# Shaping an antibody against MJ0206

The target is MJ0206, an uncharacterized protein from Methanocaldococcus jannaschii. Its binding site consists mostly of loops, along with acidic residues on strands and basic residues on helices.

Target sequence: MEFIIKAKGHKNVSATHKTTLEITKEDYLTPTGHCIIGIDADKSMTDFSEEFKEKLRNAKKIIVEIEVEGIKDTIIGEGHKDLILNHPTDMVIRKSNYICPRTLMINANKSAKDINREIVKKLKEGKELIFKIIV

Starting antibody Fv: VH: QVQLVQSGAEVKKPGASVKVSCKGSGYNFDDYNLHWVRQAPGQRLEWIGEIFPHDGDPKYNQKFKGRVTLTVDISASTAYMELSSLRSEDTAVYYCARLFYYDEEDDEDIWGQGTLVTVSS VL: DVVMTQSPLSLPVTPGEPASISCRSSQSLLDRYGISLLNWYLQKPGQSPQLLIYGASNLFSGVPDRFSGSGSGTDFTLKISRVEAEDVGVYYCMQYHYLPFTFGQGTKVEIK

Backbone model:
Amino acid sequence: MEFIIKAKGHKNVSATHKTTLEITKEDYLTPTGHCIIGIDADKSMTDFSEEFKEKLRNAKKIIVEIEVEGIKDTIIGEGHKDLILNHPTDMVIRKSNYICPRTLMINANKSAKDINREIVKKLKEGKELIFKIIV
Amino acid sequence: QVQLVQSGAEVKKPGASVKVSCKGSGYNFDDYNLHWVRQAPGQRLEWIGEIFPHDGDPKYNQKFKGRVTLTVDISASTAYMELSSLRSEDTAVYYCARLFYYDEEDDEDIWGQGTLVTVSS
Amino acid sequence: DVVMTQSPLSLPVTPGEPASISCRSSQSLLDRYGISLLNWYLQKPGQSPQLLIYGASNLFSGVPDRFSGSGSGTDFTLKISRVEAEDVGVYYCMQYHYLPFTFGQGTKVEIK
């Protein structure tokens, strides 16, 4: 099952956060928002069907594929029964096992600092981000 | 221990360039943003720019656009700030720093010792 | 650029007395989480700046609890409950919500 979100880069994308990666529906990014790689997302967790939320909660493996202008990167992590999956604007990939309303997945193998830096360069130019969640 | 050690004082003539080095030790150099800040005598601190060593892509204060270049040598754990077309107003102490922010998991606020650059005719 | 304005610029104090420093920004420093992106630094004579307060009100590790920060949005205050001799130097606020990061003029605290 797949869920596709489109977002935009921003000149302030740094993608230097050591433990998290985030996309948001909000339309701004401060220079110290080091985990945020995409703004103006067209969907949030409130757009997940209840079936999709249950698949995420039960998943031993969640795959997120990030694509900017044909360049791809892949993030692998886990679901958890306690995932809330209801934040109206934000979703966060975590290397840790911390769960809050913003948490999409835990125990991820990559955070913002670990994604392909050619993607980050294009995101700093404001290019479109395709964020695909596969469960 | 985490340290930032800068190159020594420089005296330059107007129109010249200066290159200040900043060597990091005691931490993984390529994991943290490095900032450059200057302070003219009796004046406030002024942010020059930052660079993330992992991607080598700097951000600059537009005040210095075209005159400042930030670079890194990851293998030497050393960052460089080069300022060209020097003017007397560029006389200042130049700092490199790892800045601590609210939204970072960083637990360090580390400043280099400062490098005095004097621009005089 | 965001203008940071400190008051007073010079603050002579008697040891053991409280001190208060104001910082005002020309734009709101509130981020999307309601946190004000403002730090306070002390620069002791002949030294590099050192962090005291981050995010307007959070005491940095190792800083004495006689220091406190308050305020939100555009108006901020640093307080020292009882000034000690080691607290002399120049205090700066810095905003990091907008590029370029900008500092206040500094407040020179000295023993009278």

Numbering runs sequentially along each chain. Antibody residues are marked heavy-chain or light-chain, and all others belong to the target. The structures and binding outcomes here are predictions, with no laboratory measurements behind them. Each round makes replacements in the reference, the best design so far.

## The heavy-chain loops

Q: What does heavy-chain K59I/D103Q do to the starting design?

A: Computed binding goes up, and this becomes the reference. Heavy-chain K59 only grazes N12, S14 and P31, and isoleucine finds no lasting partner. Heavy-chain position 103 loses its charge and shifts from brushing H17 and H34 to brushing T32. These faint contacts do not explain the gain.

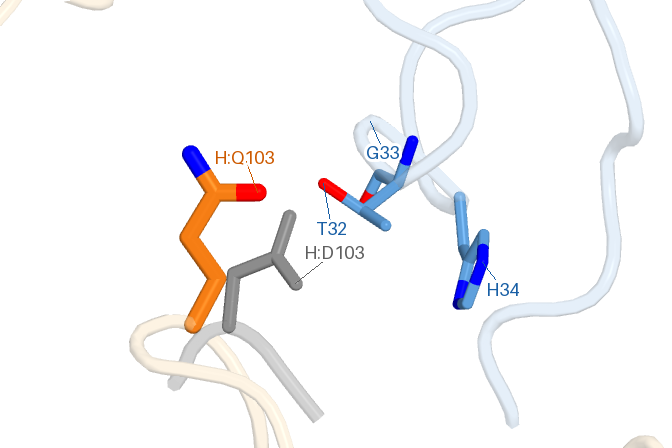
Heavy-chain D103Q beside T32, G33 and H34, with the old side chain gray, the new one orange and target residues blue. Each close-up shows one of several predicted models, with close polar atoms joined by dashes; the description keeps to bonds found in a majority of the models.

Q: How does heavy-chain N33F/H54F fare?

A: The design is slightly more likely to bind, by the model, and both replacements stay. Heavy-chain position 33 trades a hydrogen bond to T16 for packing against S14, T16 and H34. Heavy-chain position 54 trades a bond to the K113 backbone for packing against K113 and R117, whose long hydrocarbon stems can plausibly support a ring.

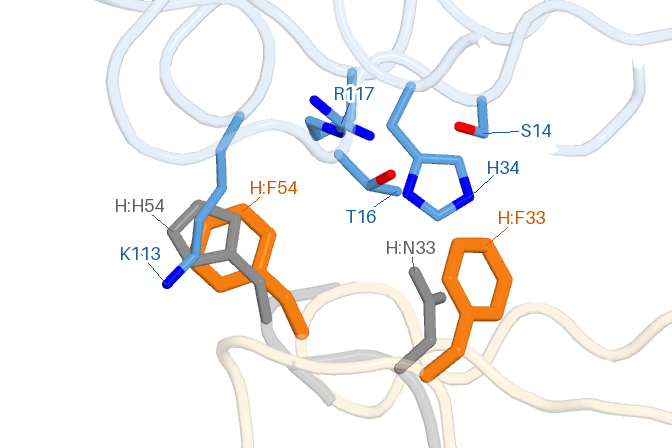
Heavy-chain N33F/H54F with S14, T16, H34, K113 and R117.

## The target's histidines and acidic patch

Q: What follows from heavy-chain E104W with light-chain R32H/Y96L?

A: Computed binding hardly moves, so the reference stands. The tryptophan lies against H17 and H34, where glutamate hydrogen-bonds to H34. Light-chain H32 gives up arginine's salt bridges to E22 and D90, but hydrogen-bonds to E22 and removes a positive charge near R102. Light-chain L96 loses most of tyrosine's contact with T32. Gains and losses may cancel.

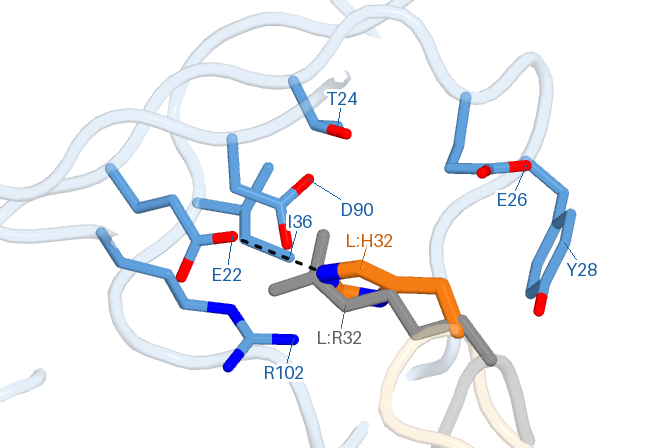
Light-chain R32H among E22, E26, Y28, D90 and R102.

Q: What if heavy-chain E104W comes with light-chain Y98Q/L99Y?

A: The model rates binding more likely, and all three are carried forward. Tryptophan again covers H17 and H34. Light-chain Y99 keeps leucine's contact with P31 and also reaches N12, while light-chain position 98 skims P31 either way. The larger rings probably help by covering more loop surface, though neither is tested alone.

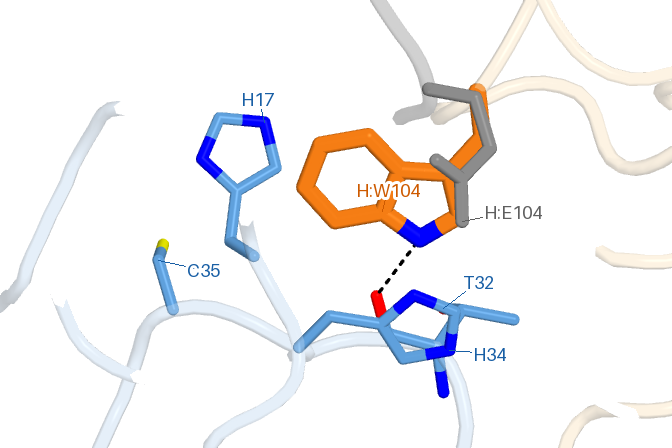
Heavy-chain E104W with H17, T32, H34 and C35.

Q: Where does heavy-chain I59K/D107S with light-chain R32H lead?

A: Computed binding rises, giving a new reference. The restored lysine hydrogen-bonds to the K11 backbone, while heavy-chain position 107 has no stable contact before or after. Light-chain H32 exchanges salt bridges to E22, E26 and D90 for a hydrogen bond to E26 and packing on I36, and may ease repulsion from R102. Elsewhere, heavy-chain D106 pairs with K18. The credit cannot be divided among the replacements.

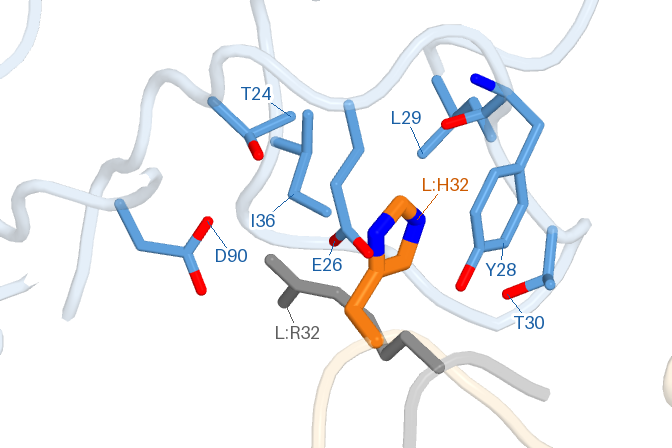
Light-chain R32H with E26, Y28, I36 and D90.

## Around the target's loop threonines

Q: Does heavy-chain Q103E with light-chain H97N change the prediction?

A: Computed binding probably goes down, and the pair is set aside. Heavy-chain position 103 bonds to H17 through its own backbone with either side chain. The smaller light-chain N97 loses histidine's packing against T30, a possible cost.

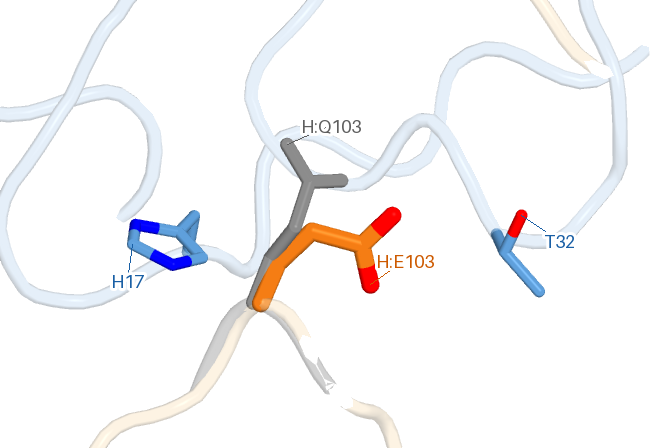
Heavy-chain Q103E near H17 and T32.

Q: What comes of heavy-chain F33T with light-chain H97F?

A: By the model, this design is less likely to bind, and it is dropped. Light-chain F97 keeps T30 and adds Y28, but heavy-chain T33 scarcely reaches T16, where the ring it replaces covers T16 and H34. The salt bridge from heavy-chain D106 to K18 also disappears. The heavy-chain losses seem to outweigh the added packing.

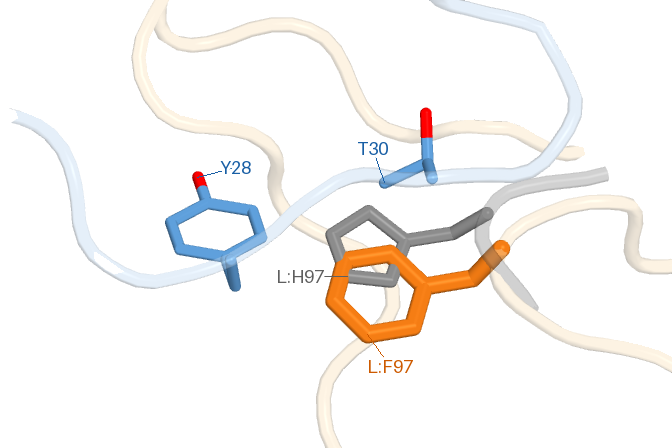
Light-chain H97F beside Y28 and T30.

## The target's lysines

Q: How does the model respond to heavy-chain D57Q/Q103S?

A: Computed binding falls, leaving the reference in place. Neutral glutamine cannot reproduce aspartate's salt bridge to K124, and heavy-chain S103 lacks the backbone bond to H17. Heavy-chain D31 and Y32 also lose contacts with K18. Either replacement could be responsible.

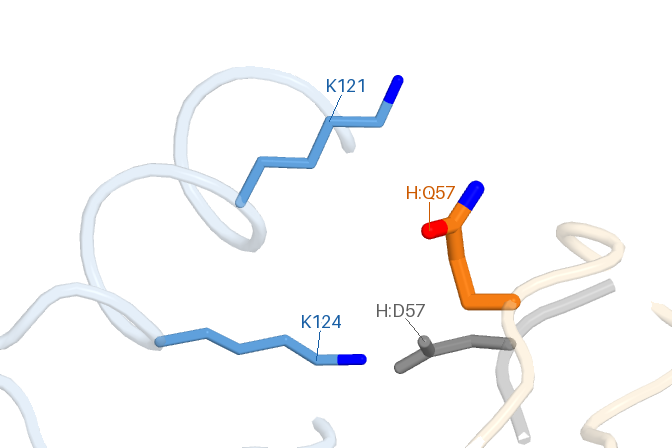
Heavy-chain D57Q near K121 and K124.

Q: And heavy-chain K59H/Q103L?

A: Predicted binding declines, so neither is kept. The bonds to the K11 backbone and H17 vanish with no substitute from the new residues, and heavy-chain W104 loses its hold on T16 and H34. Since an earlier gain comes without lysine at heavy-chain position 59, disturbance around the tryptophan may matter more.

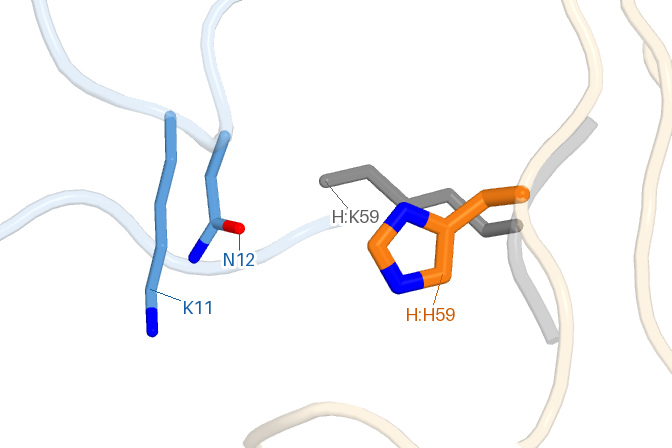
Heavy-chain K59H beside K11 and N12.

## The surface at T16 and H34

Q: What is the effect of heavy-chain F33Y/Q103E with light-chain S36N?

A: The model finds binding less likely, and the reference holds. Tyrosine retains phenylalanine's packing and adds a hydrogen bond to T16, heavy-chain E103 keeps the backbone bond to H17, and light-chain position 36 remains without a steady partner. The cost may lie elsewhere, as the antibody loses packing on R117 and bonds to K11 and E26. An extra local hydrogen bond need not improve the whole interface.

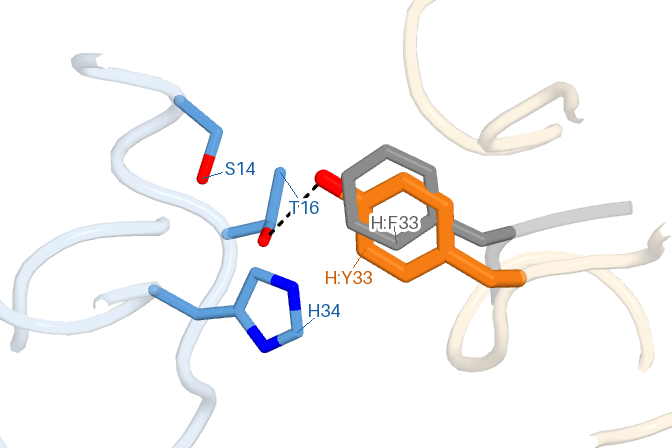
Heavy-chain F33Y with S14, T16 and H34.

Q: What happens with heavy-chain Q103R and light-chain Y99M?

A: Computed binding drops sharply, and both are discarded. Arginine leaves H17 and bonds to T16 and H34, while heavy-chain W104 loses contacts with all three, suggesting that the neighbors compete for one surface. Methionine keeps tyrosine's contact with P31 but misses N12.

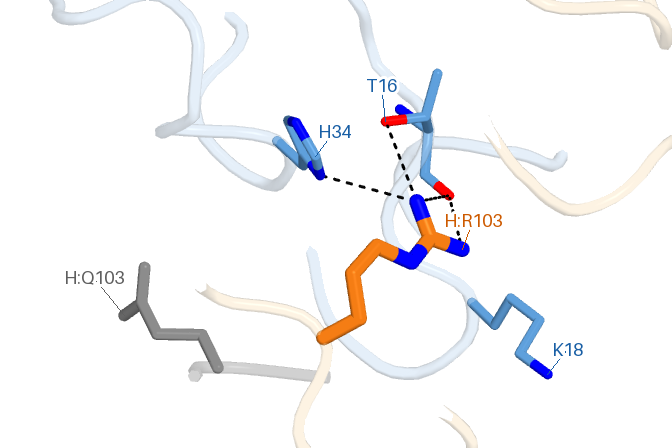
Heavy-chain Q103R with T16, K18 and H34, the old binder superimposed on the new pose.

## The light chain beside E26 and Y28

Q: How does heavy-chain W104Y with light-chain H32R/H97N compare?

A: It is about as likely to bind, by the model, and is not adopted. Tyrosine preserves ring packing on H17 and H34, though not T16. Arginine regains its salt bridges to the acidic patch, but light-chain Y33 loses E22 and R102, and light-chain N97 loosens from T30. More charge pairing brings no net benefit in this combination.

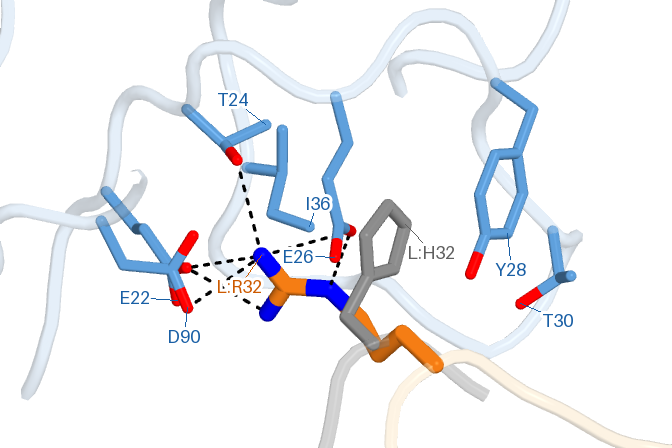
Light-chain H32R among E22, E26, Y28 and D90.

Q: What about heavy-chain D30W/Q103H with light-chain H32I?

A: Binding becomes far less likely in the model, so none is retained. Heavy-chain W30 lacks even aspartate's glancing contact with K113, and heavy-chain H103 loses the backbone bond to H17. Isoleucine still rests against E26 and Y28, but its side chain cannot hydrogen-bond to E26. Bonds to K11 and H34 also go, so lost polar contacts may add up across the site.

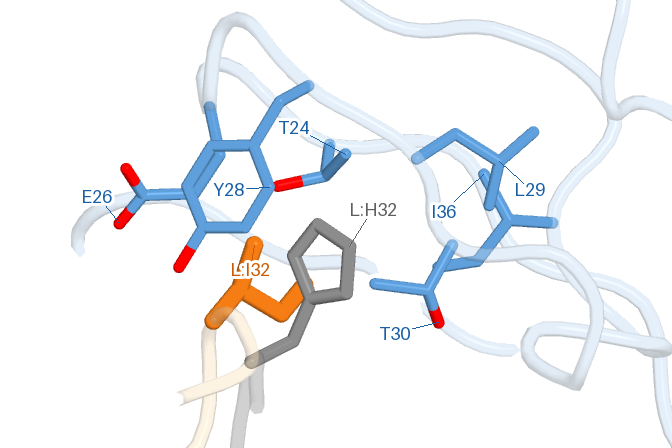
Light-chain H32I with E26, Y28 and I36.

## Along the loop from T30 to H34

Q: What does heavy-chain Q103E do alongside light-chain Y96L?

A: Computed binding goes up, and the pair joins the reference. Glutamate keeps the backbone bond to H17, while leucine touches T32 less than tyrosine does, so the contacts leave the gain unexplained. Both replacements appear earlier in rounds that bring no improvement, a reminder that an outcome belongs to the whole combination.

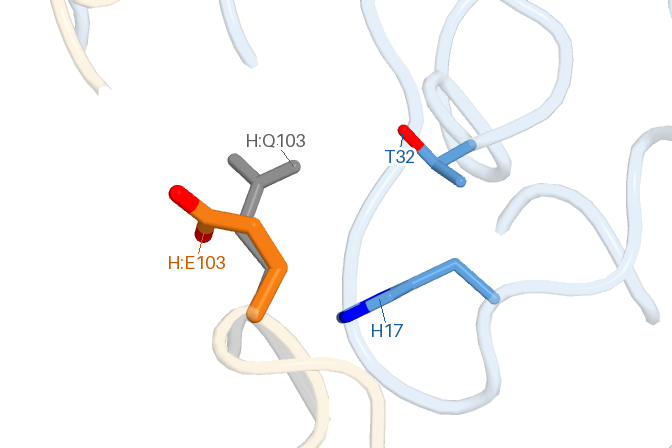
Heavy-chain Q103E beside H17 and T32.

Q: Does light-chain L37D/H97N make a difference?

A: Predicted binding stays about level, and the reference is unchanged. Both positions give up packing on T30, while aspartate contacts and hydrogen-bonds to T32. Heavy-chain E103 gains a bond to H34, so new polar contacts may offset the lost packing.

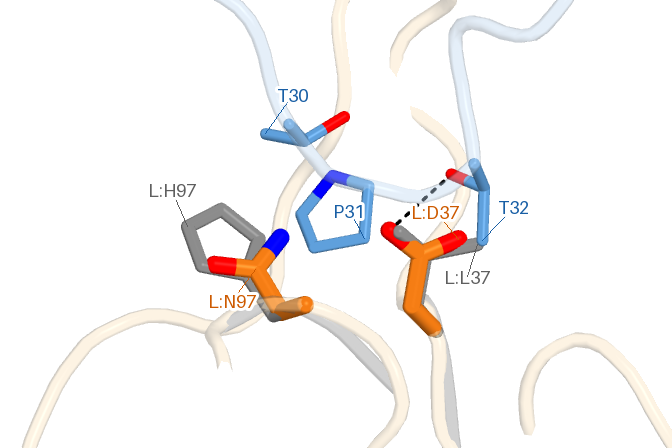
Light-chain L37D/H97N with T30, P31 and T32.

Q: What if light-chain L37D comes with heavy-chain L34I?

A: The model sees little change in binding, and neither is taken up. Heavy-chain position 34 makes no lasting target contact with either residue. Aspartate again swaps T30 packing for a bond to T32, apparently an even trade, although light-chain H97 also loses T30 and heavy-chain D106 loses K18.

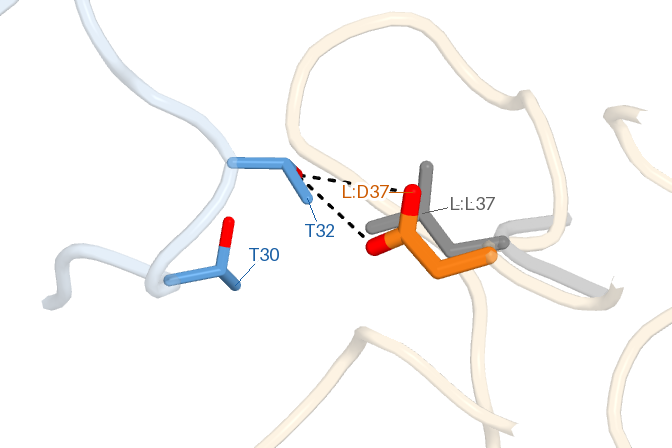
Light-chain L37D near T30 and T32.

Q: How does heavy-chain P58T with light-chain I35T/H97N turn out?

A: Computed binding dips slightly, so the reference remains. Neither threonine site engages the target steadily, before or after. Asparagine again weakens the contact with T30, which may carry a small cost, though indirect effects on loop shape are also possible.

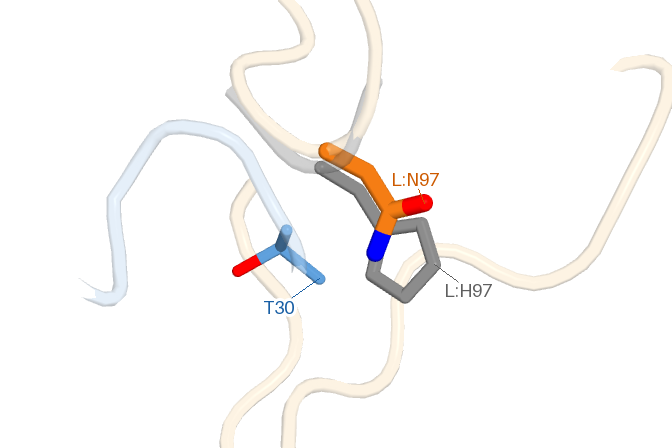
Light-chain H97N beside T30.

Q: What results from heavy-chain F33P with light-chain H97N/Q98H?

A: The design is much less likely to bind, by the model, and is rejected. Proline loses the ring's packing on T16 and H34 and restricts the backbone, while bonds to K11 and H17 disappear elsewhere. Light-chain N97 loosens from T30, and light-chain position 98 still only brushes P31. Other rounds with light-chain H97N are milder, making proline the main suspect.

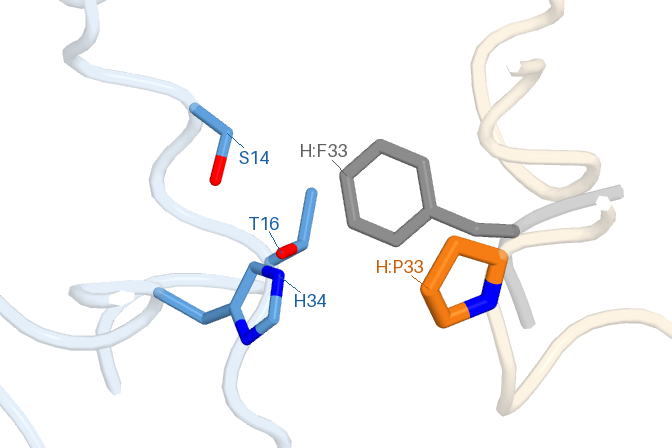
Heavy-chain F33P with S14, T16 and H34.

## The whole interface

The best design comes from the round pairing heavy-chain Q103E with light-chain Y96L. Relative to the start, it carries heavy-chain N33F/H54F/D103E/E104W/D107S and light-chain R32H/Y96L/Y98Q/L99Y. By the model it is far more likely to bind, and its interface is predicted with confidence.

Final sequence: VH: QVQLVQSGAEVKKPGASVKVSCKGSGYNFDDYFLHWVRQAPGQRLEWIGEIFPFDGDPKYNQKFKGRVTLTVDISASTAYMELSSLRSEDTAVYYCARLFYYEWEDSEDIWGQGTLVTVSS VL: DVVMTQSPLSLPVTPGEPASISCRSSQSLLDHYGISLLNWYLQKPGQSPQLLIYGASNLFSGVPDRFSGSGSGTDFTLKISRVEAEDVGVYYCMQLHQYPFTFGQGTKVEIK

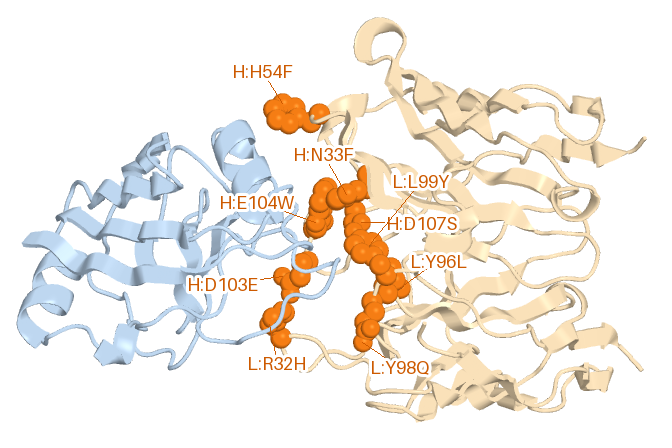
The final complex, with the target pale blue, the binder pale orange and side chains that differ from the start as orange spheres.

The predictions favor aromatic packing supported by polar contacts, although every replacement is judged in company. On the heavy chain, that means phenylalanine at 33 against T16 and H34, phenylalanine at 54 along K113 and R117, and a large ring at 104 over H17 and H34. Heavy-chain position 103 suits glutamate or glutamine, with its backbone bonded to H17. Heavy-chain aspartates at 31, 55, 57 and 106 complement the basic K18, K113, R117 and K124, while heavy-chain K59 reaches the K11 backbone.

On the light chain, the favored design has a hydrogen-bond donor at 32 facing E26, tyrosine at 33 bonding to E22, tyrosine at 99 across N12 and P31, and leucine at 37 and histidine at 97 against T30.

The predictions disfavor combinations that remove the ring at heavy-chain 33, neutralize heavy-chain D57, put a purely hydrophobic side chain at light-chain 32, or pull heavy-chain residues 103 and 104 away from the target's histidines.